# Minibinder edits against ribonuclease P protein component

Target, ribonuclease P protein component from Candidatus Saccharibacteria bacterium: MIRRANRFHGHHSVSKVRGDVLHGRFLSLRFAPNKKHDYRLAVVVSKKVASKAVTRNRIRRRVFELVRSQGRVTNTPIDAIFYAKTADIASISAQDLADEVLSLTKKALSRLS

Starting binder: QYERVSPRERREVLRAFKRLERELARELGASDPNSPRVASALFSYAGENRLPTRYWDVLVDFAQ

In silico complex, binder last:
């Protein structure tokens, strides 16, 4: 589980992040280096993309857990914001979702190094 | 903290997203432009067409 200290506080703090956006099939990833000595993570699921709260929460949980278990974002002082592009994230295979999270995060981290 | 998009530019971009939403709804045969299928198409279109990163926040707000 991603700790509360490693999440953005409110919608406005997410909107202050300035950085490139990488695009995948299911997710887009905005990323930037930060000066906080620790990572900050958000998963944004817009109501137009998924109208039911249970679906939005499932998408957030699936993405948060993958980021935590892959251990790449969590070891870097990075601001990382994932944007869900489709409600299908709630139901696609764990492997397809994991592959995309890994691909996006590896690209982001490579660009920061 | 601060948006790099002026209030005037933000309004123009929001209007453009609204037009695009309607066009995508027509292309998909969707009766409701606010449907998730149209929203997914909008995000995909923005990514495929290299939406300037400063407008990404405007898109997210539009989709809230």
């Amino acid at each position: 589980m991603i700790r509360r200290a490693n999440r953005f506080h409110g919608h406005h703090s997410v909107s202050k992040v300035r950085g490139d956006v990488l695009h995948g099939r299911f997710l887009s990833l905005r990323f930037a280096p930060n000066k906080k000595h620790d990572y900050r993570l958000a998963v944004v699921v817009s109501k137009k993309v998924a109208s039911k709260a249970v679906t939005r929460n499932r998408i957030r949980r699936r993405v948060f857990e993958l980021v935590r278990s892959q251990g790449r974002v969590t070891n870097t002082p990075i601001d990382a914001i994932f944007y869900a592009k489709t409600a299908d994230i709630a139901s696609i295979s764990a492997q397809d979702l994991a592959d995309e999270v890994l691909s996006l995060t590896k690209k982001a981290l490579s660009r920061l190094s | 903290q601060y948006e790099r998009v002026s209030p005037r530019e933000r309004r123009e971009v929001l209007r453009a997203f609204k037009r695009l939403e309607r066009e995508l709804a027509r292309e998909l045969g969707a009766s409701d432009p606010n449907s998730p299928r149209v929203a997914s198409a909008l995000f995909s279109y923005a990514g495929e067409n290299r939406l300037p990163t400063r407008y990404w926040d405007v898109l997210v707000d539009f989709a809230q």

All structures and effects on binding here are computed predictions, not measurements.

## 1. Ala39 to Leu

When it comes to Ala39 to Leu, predicted binding gets much worse. In the starting binder, which remains the working design, Ala39 on helix 2 rests against target Lys48 and Val49. The mutant cannot be placed reliably on the target, perhaps because leucine is too bulky here.

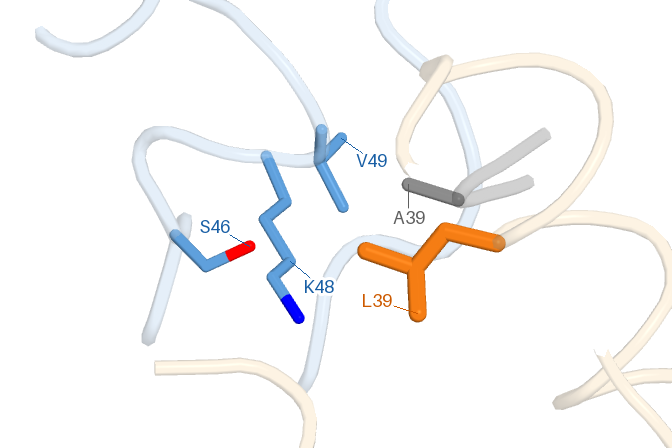
Ala39 to Leu near target Ser46, Lys48 and Val49, with the old side chain gray, the new one orange and target residues blue. In every panel, a dashed line is a polar contact in that particular model; the text follows the consensus of the predictions, so the two can differ.

## 2. Val60 to Asp

Our model estimates that Val60 to Asp greatly diminishes binding. Val60, on helix 3, lies against target Tyr83, and the mutant has no dependable bound arrangement. Burying a carboxylate against an aromatic ring is likely costly, so valine stays.

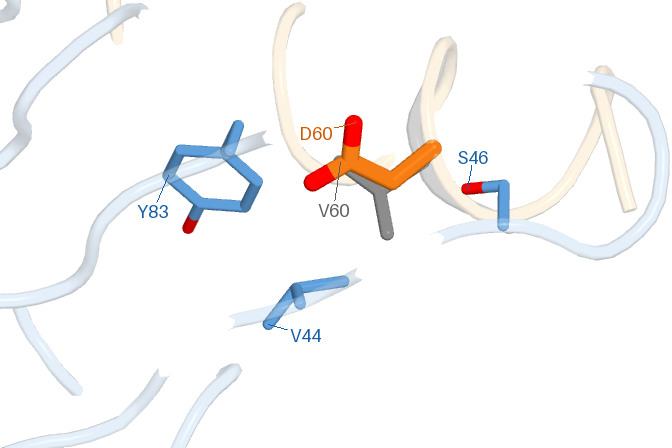
Val60 to Asp, overlaid on the earlier design's pose, with target Val44, Ser46 and Tyr83.

## 3. Asp57 to Ala

Asp57 to Ala probably impairs binding severely, according to the prediction. Asp57 on helix 3 forms a salt bridge with target Arg30, which alanine cannot supply. The mutant's placement becomes uncertain, suggesting that the charge pair helps anchor the helix. Aspartate is retained.

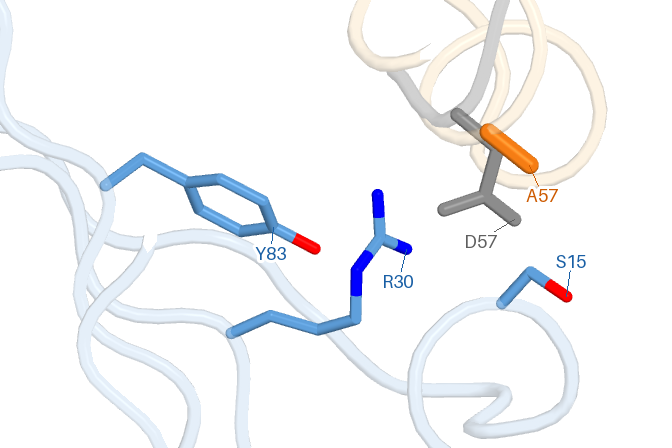
Asp57 to Ala with target Ser15, Arg30 and Tyr83.

## 4. Phe43 to Asp

Following Phe43 to Asp, the binder is expected to bind far less tightly. The ring of Phe43 reaches from helix 2 to target Val49 and Lys85. No convincing complex emerges with aspartate, which presumably cannot replace that nonpolar surface even with a lysine nearby. The edit is dropped.

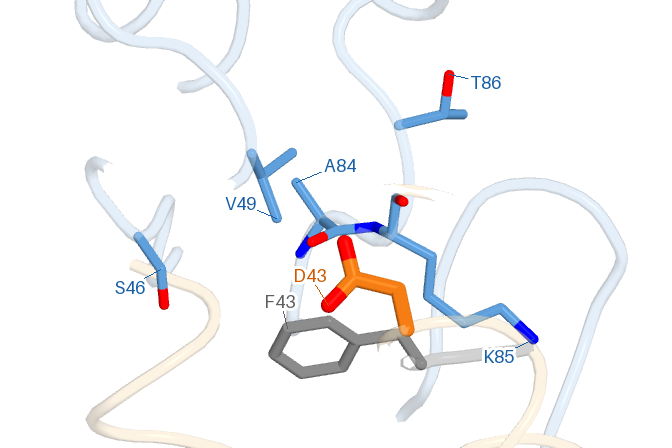
Phe43 to Asp, overlaid on the earlier design's pose, with target Val49, Ala84 and Lys85.

## 5. Glu21 to Asp

Next is Glu21 to Asp: modelled binding worsens sharply. Glu21 on helix 1 makes a salt bridge with target Lys48, while the mutant finds no trustworthy position. Aspartate keeps the charge but is one methylene shorter, so reach appears to matter. Glutamate stays.

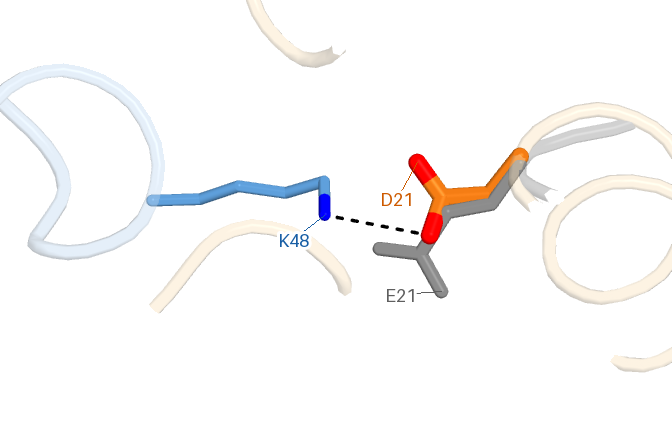
Glu21 to Asp with target Lys48.

## 6. Ser35 to Asp

With Ser35 to Asp, predicted binding gets better. This loop serine only grazes target Lys48, and the aspartate holds no consistent target contact, so contacts do not explain the gain. Longer-range attraction to the target's lysines is one possibility. Asp35 enters the working design.

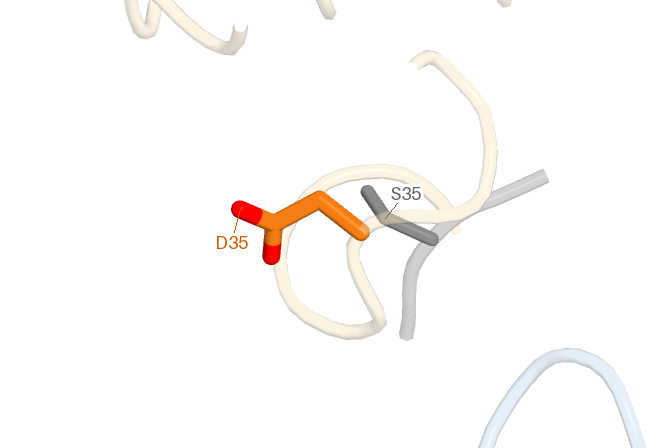
Ser35 to Asp, with no target residue close enough to draw.

## 7. Arg4 to Pro, Thr53 to Pro and Trp56 to Phe

Our model estimates that Arg4 to Pro, Thr53 to Pro and Trp56 to Phe together boost binding. Loop residue Arg4 brushes target Arg18, whereas Pro4 has no lasting contact, which may relieve repulsion between like charges. On helix 3, Pro53 preserves threonine's backbone hydrogen bond to target Arg30. Phe56 covers the same target patch as tryptophan: Val21, His23, Ser28 and Tyr83. No single edit can be credited, and all three are carried forward.

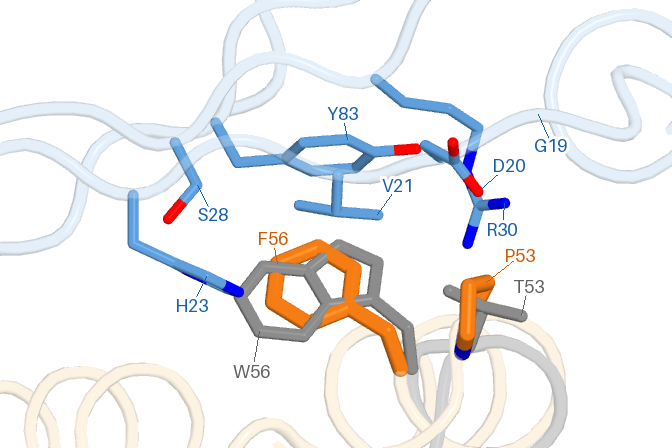
Trp56 to Phe and Thr53 to Pro with target Val21, His23, Ser28, Arg30 and Tyr83.

## 8. Gln64 to Asn

Gln64 to Asn makes essentially no difference to predicted binding. The binder's terminal glutamine skims target Val44, Ser46 and Lys47, while the shorter asparagine settles against Ser46. That contact apparently adds little, and the working design keeps Gln64.

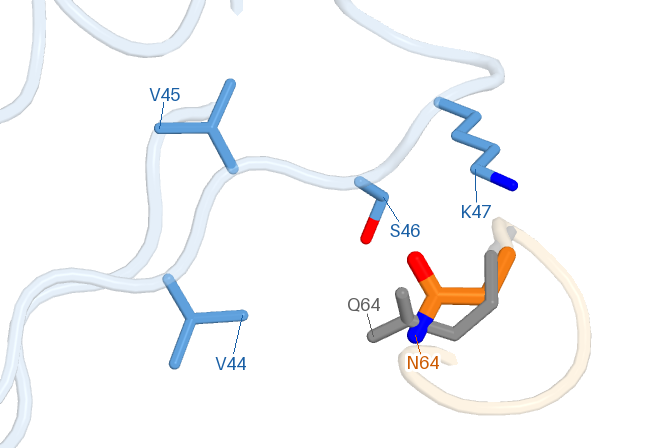
Gln64 to Asn with target Val44, Val45, Ser46 and Lys47.

## 9. Pro36 to Tyr, Pro53 to Ser and Asp57 to Gln

Following Pro36 to Tyr, Pro53 to Ser and Asp57 to Gln, the binder is expected to hold far less tightly. Pro36 on helix 2 lightly touches target Lys48 and Val49, while Pro53 and Asp57 engage target Arg30. None of the replacements keeps a stable contact. The binder shifts, losing the packing of Tyr2 against target Arg18 and Phe62 against target Lys48. The missing salt bridge is a plausible cause given mutant 3, though the other edits may contribute. All are discarded.

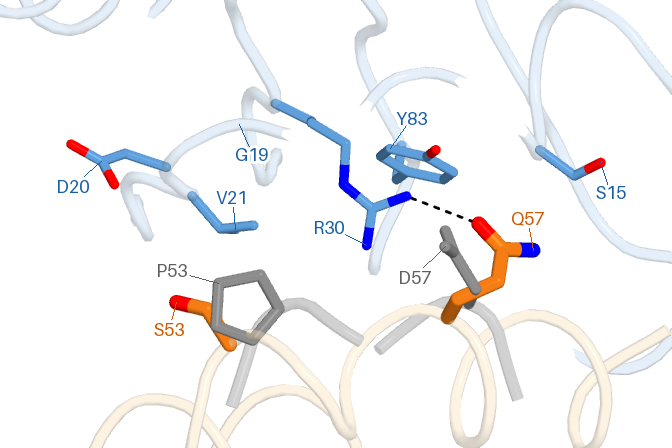
Pro53 to Ser and Asp57 to Gln with target Val21, Arg30 and Tyr83.

## 10. Ala63 to Val

The edit here is Ala63 to Val: computed binding worsens. Ala63 on helix 3 forms backbone-to-backbone hydrogen bonds with target Lys47 and Lys48 and nestles against Lys48. Valine still touches that lysine, but the bonds disappear, as does the packing of binder Phe62. Its branched side chain may hinder close backbone approach. Alanine stays.

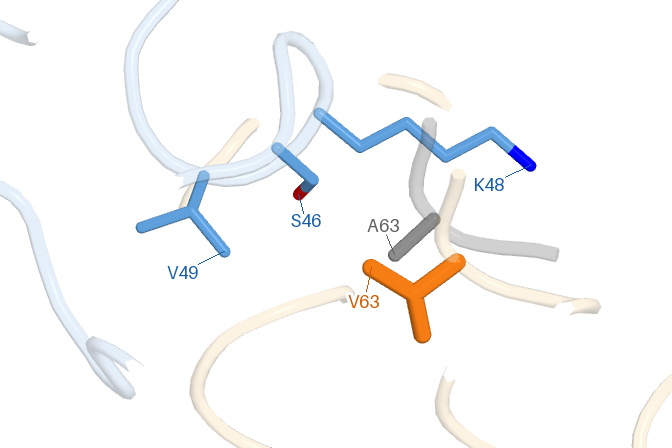
Ala63 to Val with target Ser46, Lys48 and Val49.

## 11. Ser44 to Asn

When it comes to Ser44 to Asn, predicted binding gets better. Ser44 on helix 2 hardly reaches target Lys85, whereas asparagine hydrogen-bonds to it. The longer polar side chain likely closes the gap. Asn44 joins the working design.

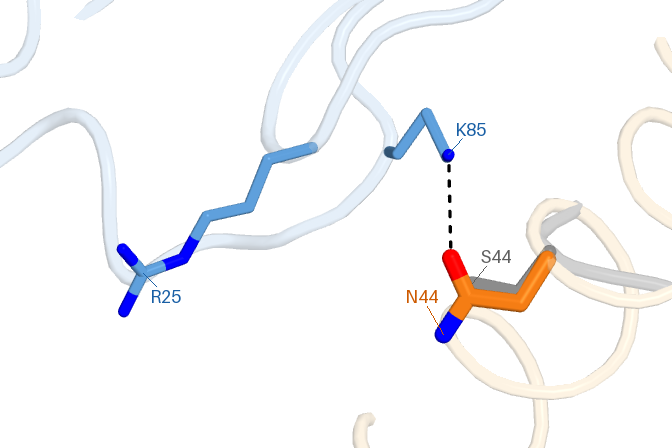
Ser44 to Asn with target Arg25 and Lys85.

## 12. Tyr2 to Glu, Ala46 to Asn and Ala63 to Gln

Our model estimates that Tyr2 to Glu, Ala46 to Asn and Ala63 to Gln greatly diminish binding. In the binder's opening loop, Glu2 keeps a backbone hydrogen bond to target Arg18 but loses tyrosine's packing there and its hydrogen bond to target Arg30. Position 46 on helix 2 only grazes target His23 either way.

Gln63 trades alanine's backbone bonds with target Lys47 and Lys48, and its Lys48 packing, for a backbone bond to target Ser46. Binder Phe62 swaps its Lys48 packing for a backbone bond, and binder Pro53 loses its bond to Arg30. The damage may come from both ends of the binder, and none of the edits is kept.

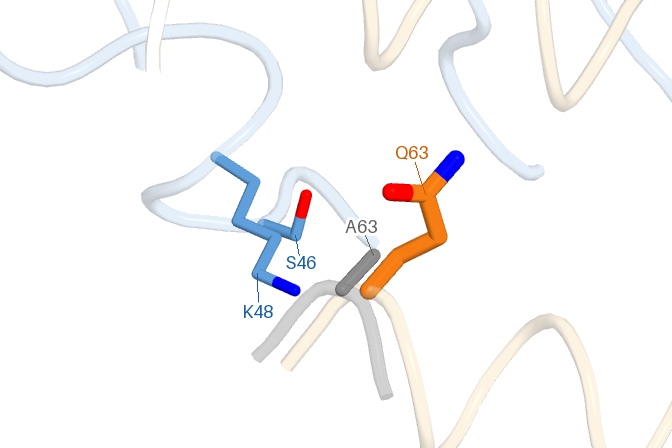
Ala63 to Gln with target Ser46 and Lys48.

## 13. Phe43 to Trp

Phe43 to Trp probably impairs binding badly, as modelled. The larger ring keeps target Lys85 but exchanges Val49 for Tyr83. Binder Phe62 and Ala63 stop packing against target Lys48, and Ala63 loses its backbone bond there. New contacts with target Arg30, Ser46 and Lys48 do not compensate. The extra bulk seems to unseat the end of helix 3, and phenylalanine stays.

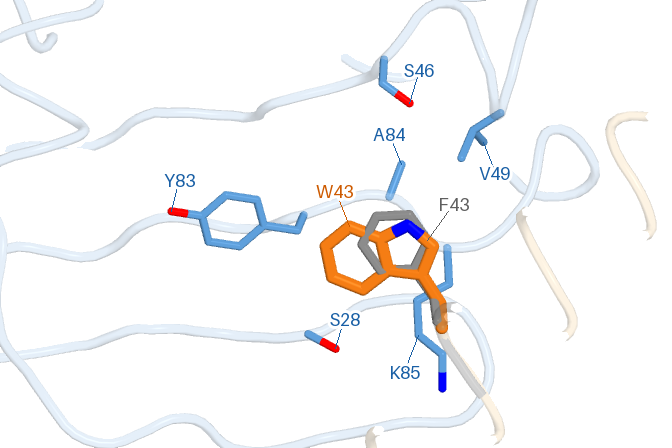
Phe43 to Trp with target Val49, Tyr83 and Lys85.

## 14. Ser40 to Ile

After Ser40 to Ile, the binder is predicted to bind far less tightly. Ser40 on helix 2 hydrogen-bonds to the backbone of target Lys85, and the mutant has no credible docked position. Isoleucine removes the hydroxyl and adds bulk, either of which could be responsible. Serine is retained.

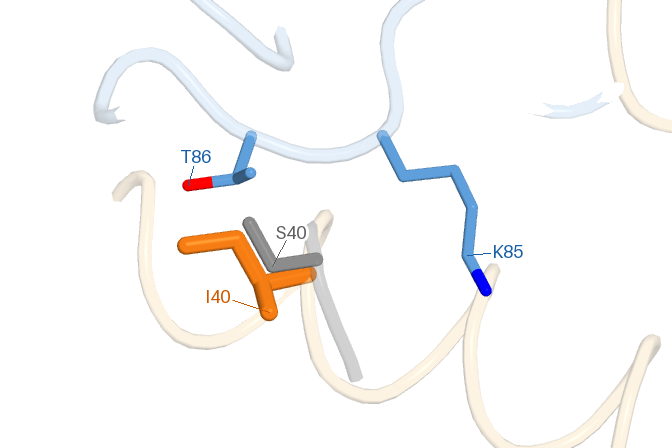
Ser40 to Ile with target Lys85 and Thr86.

## 15. Ala39 to Ser

This mutant carries Ala39 to Ser: computed binding worsens greatly. Serine keeps alanine's packing against target Lys48 and Val49 and adds a hydrogen bond to the Lys48 backbone, so the contacts leave the loss unexplained. Stripping water from the hydroxyl may cost more than the bond repays. Alanine stays.

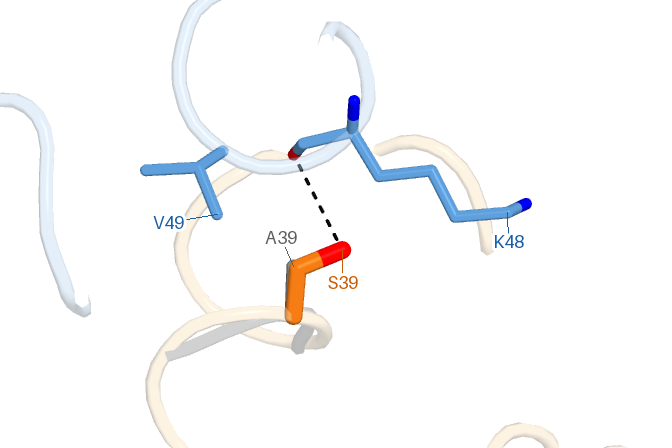
Ala39 to Ser with target Lys48 and Val49.

## 16. Ala39 to Phe

As for Ala39 to Phe, predicted binding gets much worse. The ring still meets target Lys48 and Val49, but binder Phe43 moves from target Val49 to Ser28 and Tyr83. Binder Ala63 also loses its packing and backbone bond with Lys48. Together with the leucine and serine mutants, this suggests that position 39 needs to be both small and nonpolar. The edit is dropped.

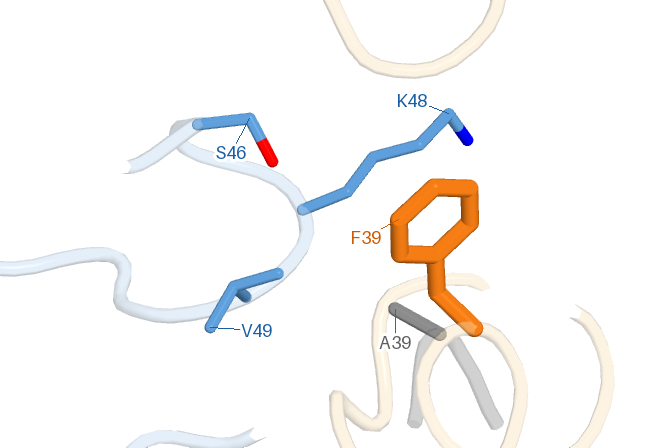
Ala39 to Phe with target Ser46, Lys48 and Val49.

## 17. Val5 to Ala

Our model estimates that Val5 to Ala boosts binding. Neither side chain at this loop position contacts the target consistently. Elsewhere, binder Pro4 now rests on target Arg18, while binder Pro53 loses its backbone bond to target Arg30. The benefit looks indirect, perhaps from the loop settling differently. Ala5 is kept.

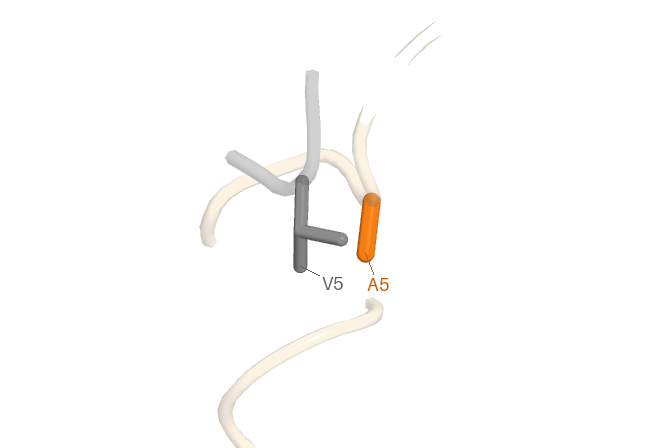
Val5 to Ala, with no target residue close enough to draw.

## The final design and what the target favors

The best design comes from mutant 17 and is predicted to bind far better than the start. It carries Arg4 to Pro, Val5 to Ala, Ser35 to Asp, Ser44 to Asn, Thr53 to Pro and Trp56 to Phe.

Final binder: QYEPASPRERREVLRAFKRLERELARELGASDPNDPRVASALFNYAGENRLPPRYFDVLVDFAQ

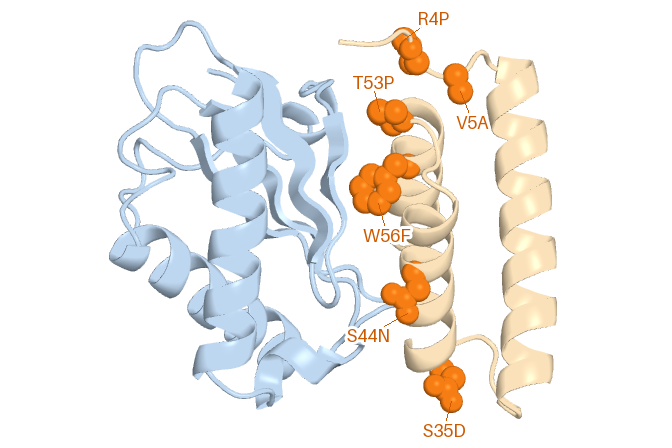
The final complex, with the target pale blue, the binder pale orange and side chains that differ from the start as orange spheres.

The predictions favor a closely fitted nonpolar center: binder Phe43 against target Val49 and Lys85, binder Val60 against target Tyr83, and an aromatic ring at position 56 over target Val21, His23, Ser28 and Tyr83. Around target Lys48, they favor alanine at binder positions 39 and 63, with the packing of Phe62 and the backbone pairing of Ala63 intact.

They also favor acidic or polar partners with enough reach for the target's basic residues: binder Glu21 for Lys48, Asp57 for Arg30, and Ser40 and Asn44 for Lys85. At target Arg18, the best design presents uncharged Tyr2 and Pro4, and an acidic residue at binder position 35 helps without a steady contact.

The predictions disfavor aspartate at binder positions 43 and 60, extra bulk at 39, 43 or 63, a hydroxyl at 39, a bulky nonpolar residue at 40, and shortening or removing a salt-bridging side chain. An added hydrogen bond alone does not ensure better predicted binding.